User: The target is the Pre-C2HC domain-containing protein from Trichonephila clavata.

Target sequence: MKQEFDSIPPLSERPLKVVIKGLLASTDINDIKTDLTNQGFPIIKVAQLTQRQSKFPLPLFMVEIRKHVPDAPDIFDLRKCCYLSVTVDWFRKRPGAT

Starting nanobody, numbered sequentially along the chain: QVQLQESGGGLVQAGGSLRLSCAASGSVIRTYNMGWYRQAPGKEREFVAGIYKGGITVYADSVKGRFTISRDNDTVYLQMNSLKPEDTAVYYCAAVSDVYYDDDDDKAYWGQGTQVTVSS

The two are predicted to dock like this:
């Protein structure tokens, strides 16, 4: 029996995860999501990173971005968020040295 | 060695206020980020409020607008207003390192805790 394959594959590839640096530790994650959405980024989730054991908040914000959205800007070109200058890195705990 | 001692807990009716204190040395307060955490029975310990070495404060969403963290030379405070029964927990003071990238060096020093009970 042949499977039905005429449907569009789901766009549910794992999202792109990045870390935004340069924001205040007190920044509201909803303000970050709103700002980035207004800039045209297809934001799924914003979360403030914490230290592993203590869970103390860090001035680092993980952002999940939907891939394969037509005409979406590249998050690595982001320069400003919430009126502050920011930088964007890949989300990971350590470089791939191990 | 880092030593932290909480005080100021107690029984209070809903809507009431308490002020917690955490005695620490000035060198601890200048060296570490300072935090308040709480743990209710059967639940995981959760972050409540923090103050960075440079004075920036951060709060859990559940306490924003009701709690205020502050410090002087040798004491960290948590002013708790508009208390609710769900604020009932043991509250812990912590001194937390600035290490962001090294999980083995993510060290925190904890006080013994002070009980806060909010009756309805």
């Amino acid at each position: 029996m042949k499977q039905e394959f005429d449907s569009i594959p789901p766009l549910s590839e794992r999202p792109l995860k990045v870390v935004i640096k340069g924001l205040l530790a007190s920044t509201d994650i909803n303000d970050i999501k709103t700002d980035l959405t207004n800039q045209g980024f297809p934001i799924i989730k914003v979360a403030q990173l914490t230290q592993r054991q203590s869970k103390f908040p860090l001035p680092l914000f993980m952002v999940e971005i939907r891939k394969h959205v037509p005409d979406a800007p590249d998050i690595f070109d982001l320069r400003k968020c919430c009126y502050l200058s920011v930088t964007v890195d890949w989300f990971r705990k350590r470089p791939g040295a191990t | 060695q880092v030593q932290l001692q909480e005080s100021g807990g107690g029984l209070v009716q809903a809507g009431g206020s308490l002020r917690l204190s955490c005695a620490a040395s000035g060198s601890v307060i200048r060296t570490y980020n300072m935090g308040w955490y709480r743990q209710a029975p059967g639940k995981e310990r959760e972050f409540v409020a923090g103050i960075y070495k440079g004075g920036i404060t951060v709060y859990a969403d559940s306490v924003k607008g009701r709690f205020t963290i502050s410090r002087d030379n040798d004491t960290v405070y948590l002013q708790m207003n508009s208390l609710k029964p769900e604020d009932t927990a043991v509250y812990y003071c912590a001194a937390v390192s600035d290490v962001y990238y090294d999980d083995d060096d993510d060290k925190a020093y904890w006080g013994q805790g002070t009980q806060v009970t909010v009756s309805s």

Every structure here, and every gain, loss or lack of change, is a computational estimate rather than a measurement.

What does Asp102Tyr do in the binder's CDR3?

Reply: It is predicted to be beneficial. Asp102 only grazes the target's Arg94, whereas tyrosine packs against the target's Val19, Leu49, Leu60, Phe91 and Arg92 and hydrogen bonds to the Arg92 backbone. A large aromatic ring probably suits this mostly nonpolar patch better than a short acid. The binder's Asp105 also gains a salt bridge with the target's Arg52, although its Tyr100 loses the target's Leu58 and Pro59. This candidate becomes the parent sequence.

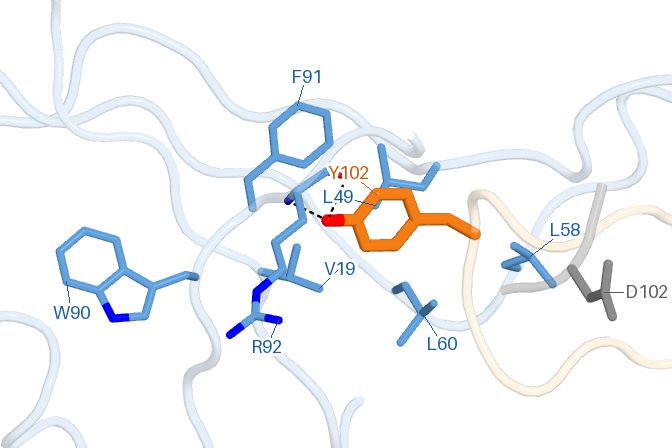
Asp102Tyr with the old binder laid onto the new pose, showing the old side chain in gray, the new one in orange and target residues including Val19, Leu49, Leu60, Phe91 and Arg92 in blue. In every panel, a dashed line is a polar contact in that particular model; some don't hold up in repeat predictions, and the text doesn't count them.

User: What about Asp106Gln, further along CDR3?

Reply: This mutation is predicted to be deleterious, so the parent sequence stays. Asp106 hydrogen bonds to the target's Gln51 and Ser54 and to the backbone of Gln53 and Ser54. Glutamine only brushes that loop, and the binder's Tyr102 loses the target's Val19 and Arg92. A short carboxylate seems to fit these hydrogen bond partners better than a longer, neutral amide.

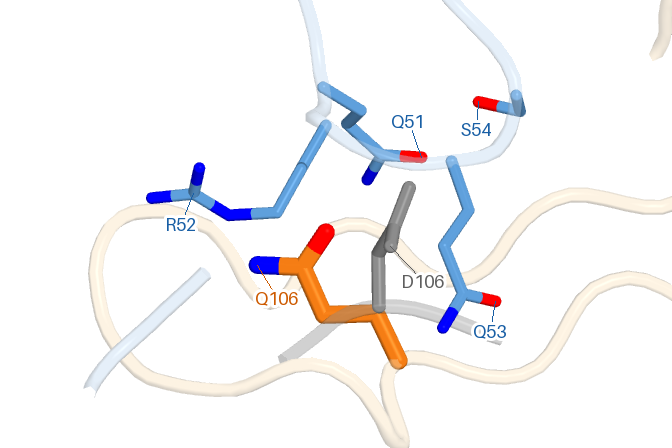
Asp106Gln beside target residues Gln51, Arg52, Gln53 and Ser54.

User: And Asp105Leu, next door?

Reply: It is predicted to be harmful and is not kept. Leucine cannot form the salt bridge that Asp105 makes with the target's Arg52, and it finds no stable contact of its own. The binder's Tyr100 picks up the target's Leu58 and Leu60, but its Tyr102 loses Val19 and Leu49. The charge pair may help position the loop.

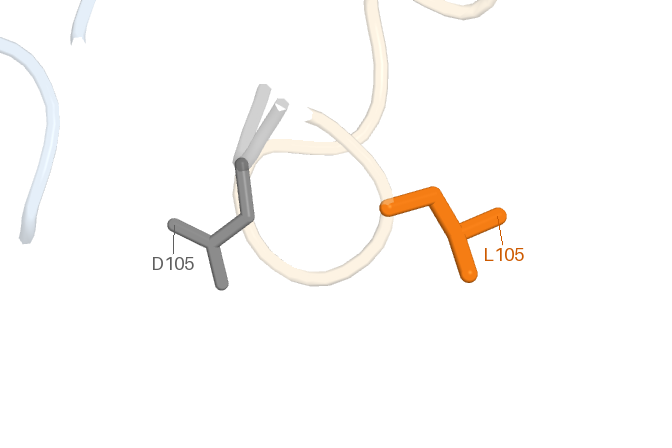
Asp105Leu with the old binder laid onto the new pose and no target residue near enough to draw.

User: How does Tyr102His fare?

Reply: Histidine is predicted to be deleterious, so tyrosine stays. Although also aromatic, it is smaller and more polar, and it holds none of tyrosine's contacts with the nonpolar patch. The binder's Asp103 and Asp105 also lose the target's Arg94 and Arg52, respectively, which suggests that Tyr102 steadies its neighbors.

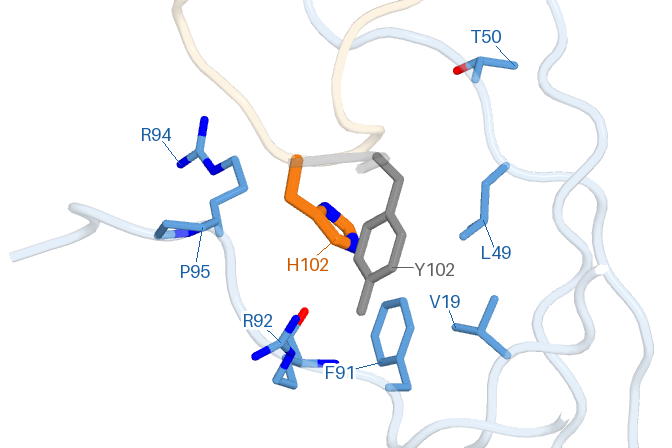
Tyr102His with target residues including Val19, Leu49, Phe91, Arg92 and Arg94.

User: What happens with Ile56Asp in CDR2?

Reply: The change is predicted to be neutral, and the parent sequence keeps isoleucine. Ile56 lies only lightly against the target's Leu24, Ala25 and Ser26, and aspartate just grazes Leu24. With so little contact to lose, this position appears to tolerate even a switch from nonpolar to charged.

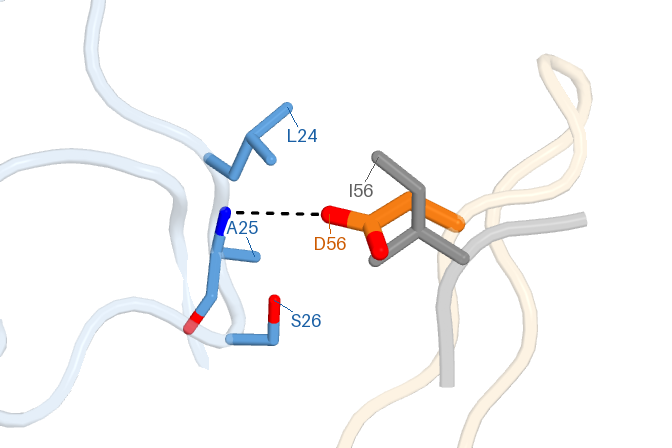
Ile56Asp near target residues Leu24, Ala25 and Ser26.

User: Back in CDR3, what does Asp104Trp do?

Reply: This candidate is set aside because the mutation is predicted to be harmful. Asp104 forms a salt bridge with the target's Arg94, which tryptophan scarcely reaches. The binder's Asp103 loses Arg94 too, and its Tyr102 loses the target's Val19. Opposite charge seems more useful than aromatic bulk beside this arginine.

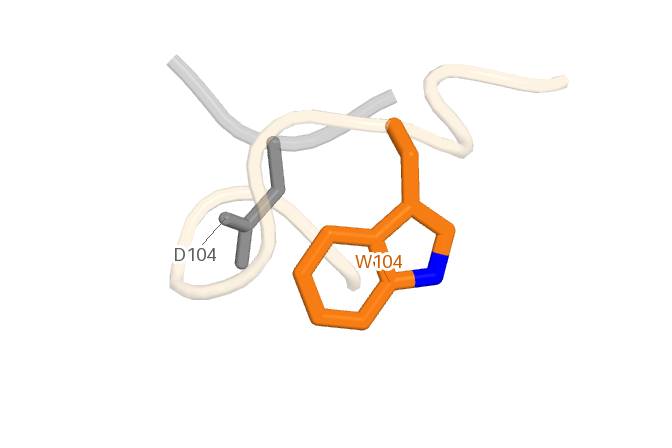
Asp104Trp with the old binder laid onto the new pose and no target residue within drawing range.

User: And Val96Tyr, near the start of CDR3?

Reply: It is predicted to be strongly deleterious and is dropped. Val96 sits against the target's Ser54 and Phe56, but with tyrosine there is no reliable model of the complex. The likely reason is that the ring is too large for the space valine fills.

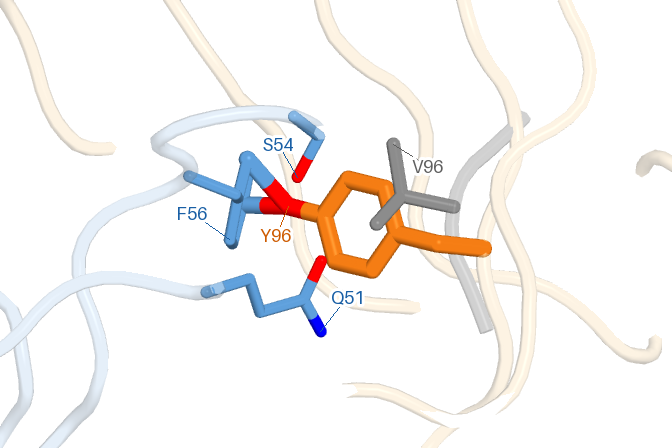
Val96Tyr with target residues Gln51, Ser54 and Phe56.

User: What is the effect of Asp105Gly?

Reply: Glycine is predicted to be harmful, leaving the parent sequence unchanged. The salt bridge to the target's Arg52 disappears, and the binder's Tyr102 again loses the target's Val19. Since both leucine and glycine fall short here, the missing carboxylate is a more likely cause than side chain size.

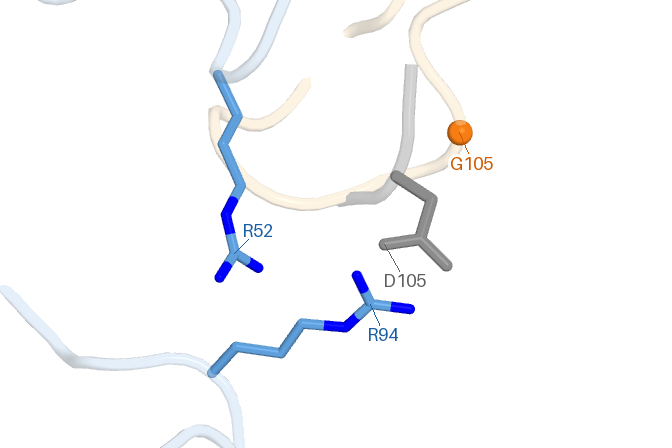
Asp105Gly with target residues Arg52 and Arg94.

User: How about Asn33Leu in CDR1?

Reply: That mutation is predicted to be very harmful, and asparagine stays. Asn33 rests against the target's Phe56, while leucine meets Pro59 instead. The binder's Tyr37, Val99 and Asp103 also lose their packing against the target's Ser54, Gln51 and Arg94, respectively. Leucine might seem a natural partner for phenylalanine, but these scattered losses suggest that it shifts how the binder sits.

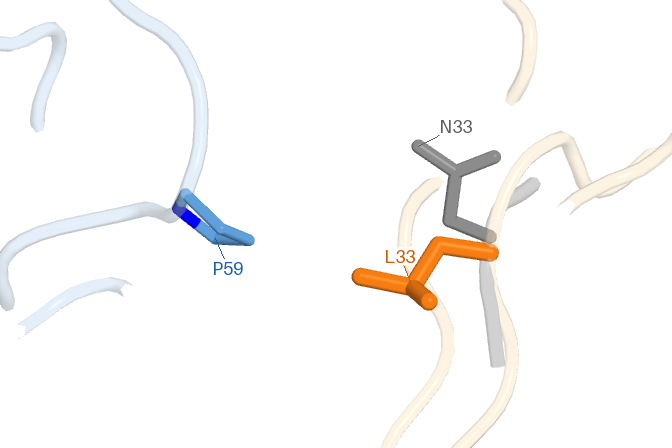
Asn33Leu near the target's Pro59, with the old binder laid onto the new pose.

User: What if Ile56Leu and Asp106Leu are combined?

Reply: Together they are predicted to be strongly deleterious, and neither is kept. No dependable pose emerges, so the new contacts are unknown. Leucine cannot make the side chain hydrogen bonds of Asp106 to the target's Gln51 to Ser54 loop, whereas Ile56 has little contact to lose. That makes position 106 the likelier cause, though this candidate cannot separate them.

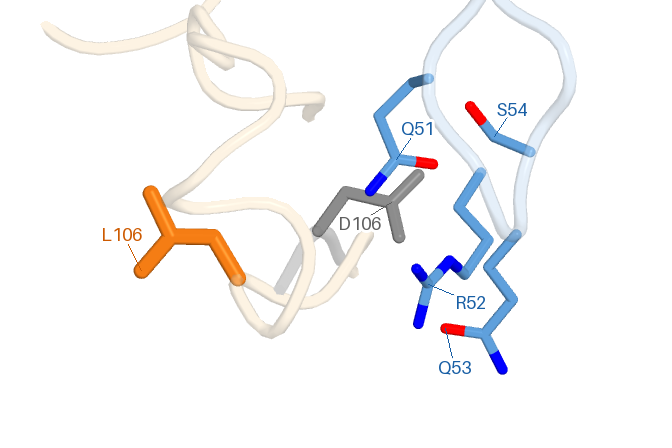
Asp106Leu with target residues Gln51, Arg52, Gln53 and Ser54.

User: What does Val96Leu do?

Reply: It is predicted to be highly deleterious, so valine remains. Leucine still touches the target's Phe56 but loses Ser54. Further along CDR3, Tyr102 gives up the target's Val19, Leu49 and Phe91, and the binder's Tyr101 takes over Leu49 and Phe91. Taken with the tyrosine result, this suggests a tight site where even one extra carbon rearranges the loop.

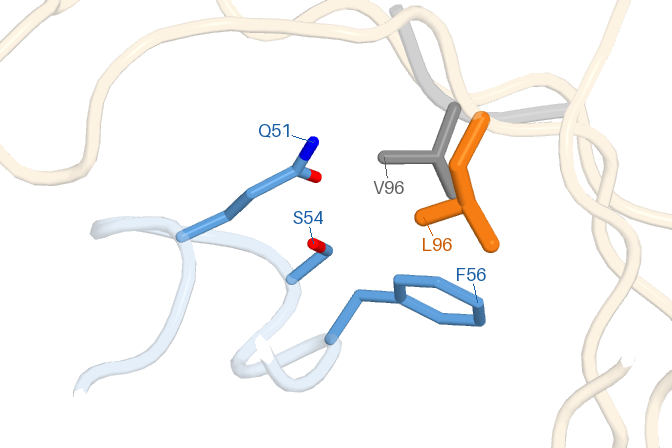
Val96Leu beside target residues Gln51, Ser54 and Phe56.

User: And Ser97Trp together with Tyr102Val?

Reply: The pair is predicted to be harmful and is not carried forward. Trp97 keeps serine's hydrogen bond to the target's Gln51, which comes from the binder's backbone. Val102 packs against the target's Leu49 and Leu58 and makes a backbone hydrogen bond with Arg52, but misses Val19, Leu60, Phe91 and Arg92. That shorter reach may explain the result, although neither mutation is isolated.

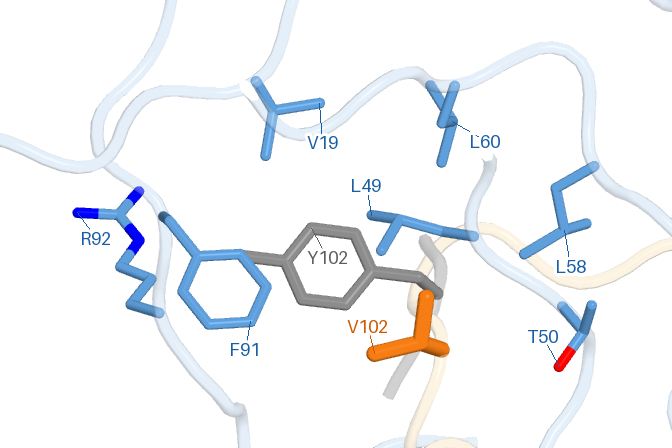
Tyr102Val among target residues including Val19, Leu49, Leu58, Leu60, Phe91 and Arg92.

User: How does Tyr102Ile do alone?

Reply: Isoleucine is predicted to be deleterious, and the parent sequence keeps tyrosine. Like valine, it packs against the target's Leu49 and Leu58, without reaching Phe91 or hydrogen bonding to the Arg92 backbone. Being nonpolar is apparently not enough, and tyrosine's length, flat ring and hydroxyl may all contribute.

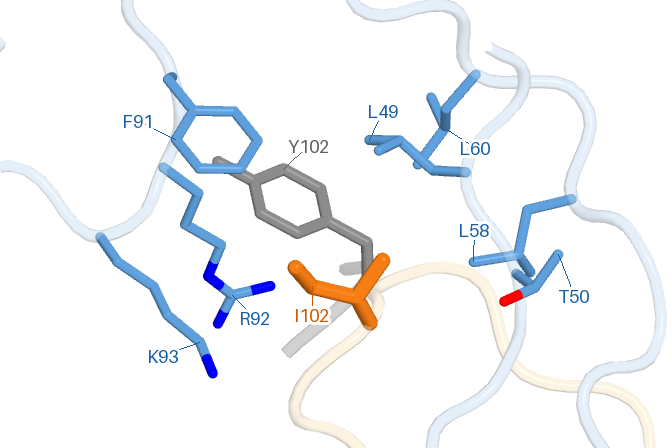
Tyr102Ile among target residues including Leu49, Leu58, Leu60, Phe91 and Arg92.

User: What about Ile56Thr with Tyr102Asp?

Reply: This combination is predicted to be very harmful and is discarded. It yields no trustworthy pose. Replacing the ring that covers the target's nonpolar patch is the obvious suspect, but the starting nanobody has a modelled interface with Asp102, so a contribution from Thr56 cannot be excluded.

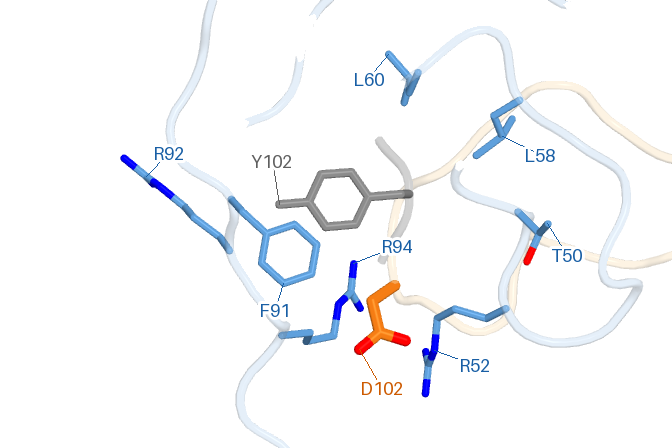
Tyr102Asp laid onto the parent sequence's pose, with target residues including Leu58, Leu60, Phe91, Arg92 and Arg94.

User: What does Gly35Asn do in CDR1?

Reply: The mutation is predicted to be strongly deleterious, so glycine stays. Gly35 makes only slight contact with the target's Phe56, yet asparagine leaves the complex without a reliable pose. Having no side chain here may be what leaves room for that phenylalanine.

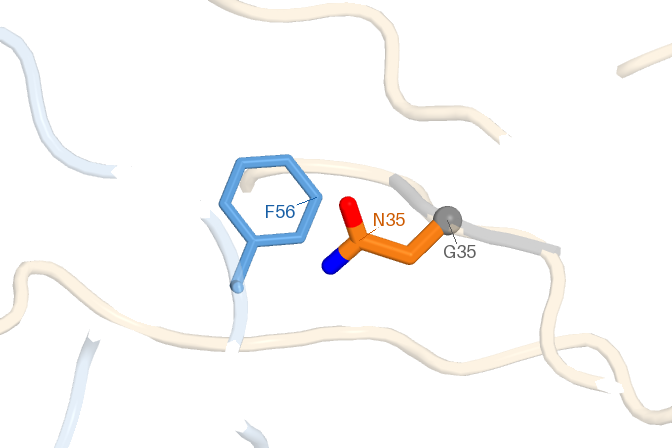
Gly35Asn laid onto the parent sequence's pose, beside the target's Phe56.

User: How do Asp98Gly and Tyr101Asp fare together in CDR3?

Reply: They are predicted to be helpful, and both enter the parent sequence. Position 98 only grazes the target's Gln51 before and after. Tyr101 brushes the target's Asp89, whereas Asp101 forms a salt bridge with Arg92, although the binder's Asp103 loses its hydrogen bond to the target's Arg94 backbone. The new charge pair is a plausible cause, but glycine's flexibility could also matter, so the credit belongs to the pair.

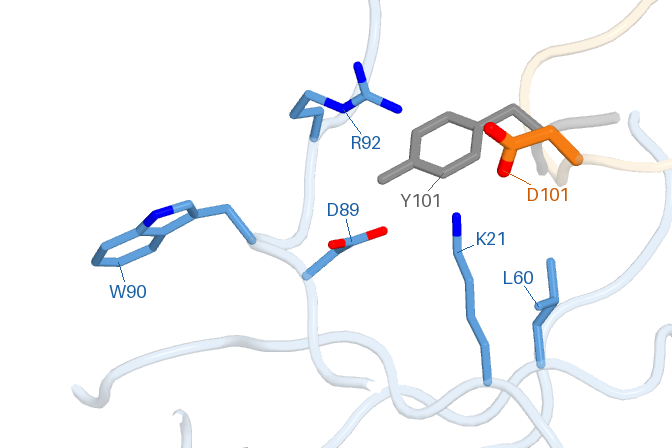
Tyr101Asp with target residues Lys21, Leu60, Asp89, Trp90 and Arg92.

User: And Lys107Phe, toward the end of CDR3?

Reply: Phenylalanine is predicted to be beneficial and joins the parent sequence. Neither side chain makes lasting contact with the target, though the neighboring Asp106 gains a hydrogen bond to the backbone of the target's Arg52. The contacts do not fully explain the gain, which may come indirectly from loop shape or from removing a positive charge near a basic surface.

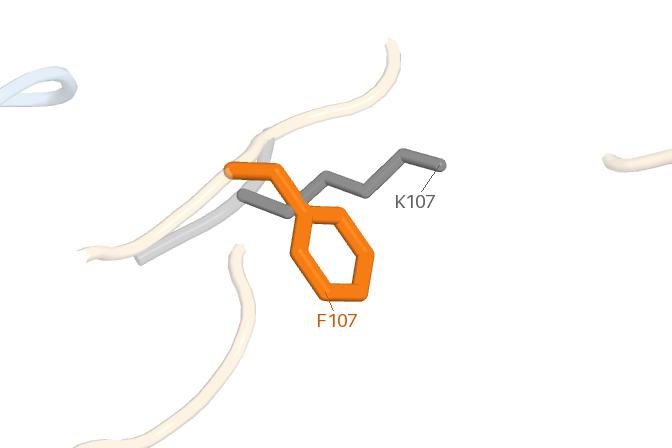
Lys107Phe, with no target residue close enough to draw.

User: What does Tyr102Asp do by itself in this parent sequence?

Reply: It is predicted to be very harmful, so Tyr102 is retained. Aspartate makes no steady contact in place of the ring's packing and hydrogen bond. The binder's Val96 also loses the target's Ser54, and its Val99 loses Gln51 and Leu58, while its Tyr100 moves onto Leu58. This again suggests that Tyr102 anchors much of CDR3.

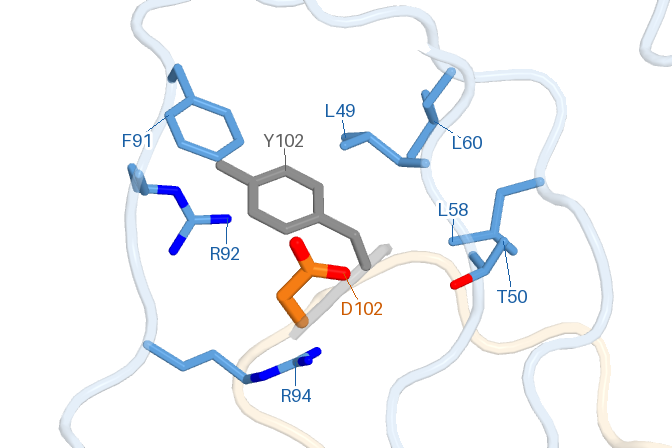
Tyr102Asp with target residues including Leu49, Leu58, Leu60, Phe91 and Arg92.

User: What about Gly50Lys in CDR2?

Reply: Lysine is predicted to be strongly deleterious and is not adopted. Like Gly35, Gly50 lies lightly against the target's Phe56, and replacing it leaves no credible pose. A long, charged side chain probably crowds the space that this ring occupies.

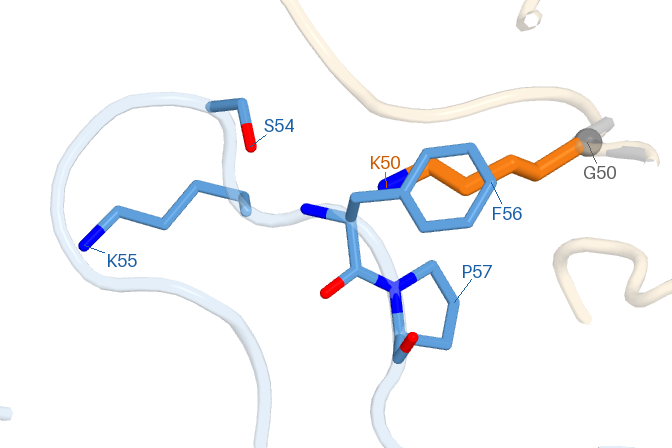
Gly50Lys laid onto the parent sequence's pose, with target residues Ser54, Lys55, Phe56 and Pro57.

User: Which design comes out best overall, and what does this target want from a binder?

Reply: The best carries Asp98Gly, Tyr101Asp, Asp102Tyr and Lys107Phe. It is predicted to be far better than the starting nanobody, with a confidently modelled interface.

Final sequence: QVQLQESGGGLVQAGGSLRLSCAASGSVIRTYNMGWYRQAPGKEREFVAGIYKGGITVYADSVKGRFTISRDNDTVYLQMNSLKPEDTAVYYCAAVSGVYDYDDDDFAYWGQGTQVTVSS

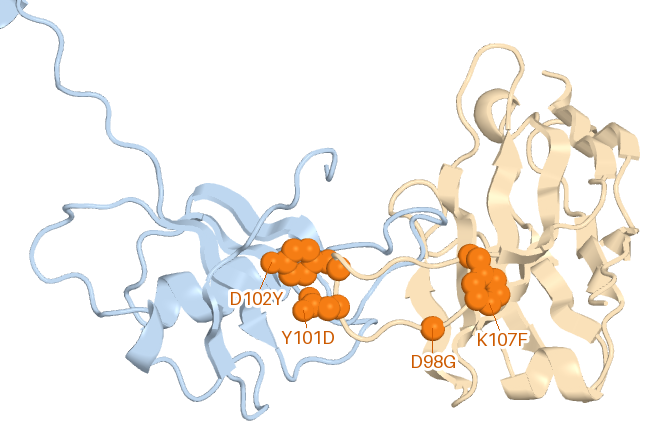
The whole final complex, with the target in pale blue, the binder in pale orange and the side chains that differ from the start as orange spheres.

The predictions favor a close fit around the target's Phe56 and Pro57. The binder's Asn33, Phe47, Tyr52, Val58 and Val96 line this site, with Tyr37 holding the target's Ser54 nearby. Binder positions 35 and 50 do best as glycine, and position 96 as compact valine.

They also favor tyrosine at binder position 102, spanning the target's Val19, Leu49, Leu60, Phe91 and Arg92. Histidine, isoleucine and aspartate all do worse there.

Against the target's polar and basic loops, the predictions favor short acidic side chains: Asp106 for hydrogen bonds along the target's Gln51 to Ser54, and Asp105 for the salt bridge to Arg52. Asp104 and Asp101 can pair with the target's Arg94 and Arg92, though those bridges are not steady features of the final model. Gly98 with Asp101 is favored as a pair, Phe107 seems to help indirectly, and binder position 56 tolerates aspartate.

The changes to avoid, by these predictions, are adding bulk around the target's Phe56, putting leucine at binder position 33, shrinking Tyr102, and replacing the binder's Asp104, Asp105 or Asp106 with uncharged residues.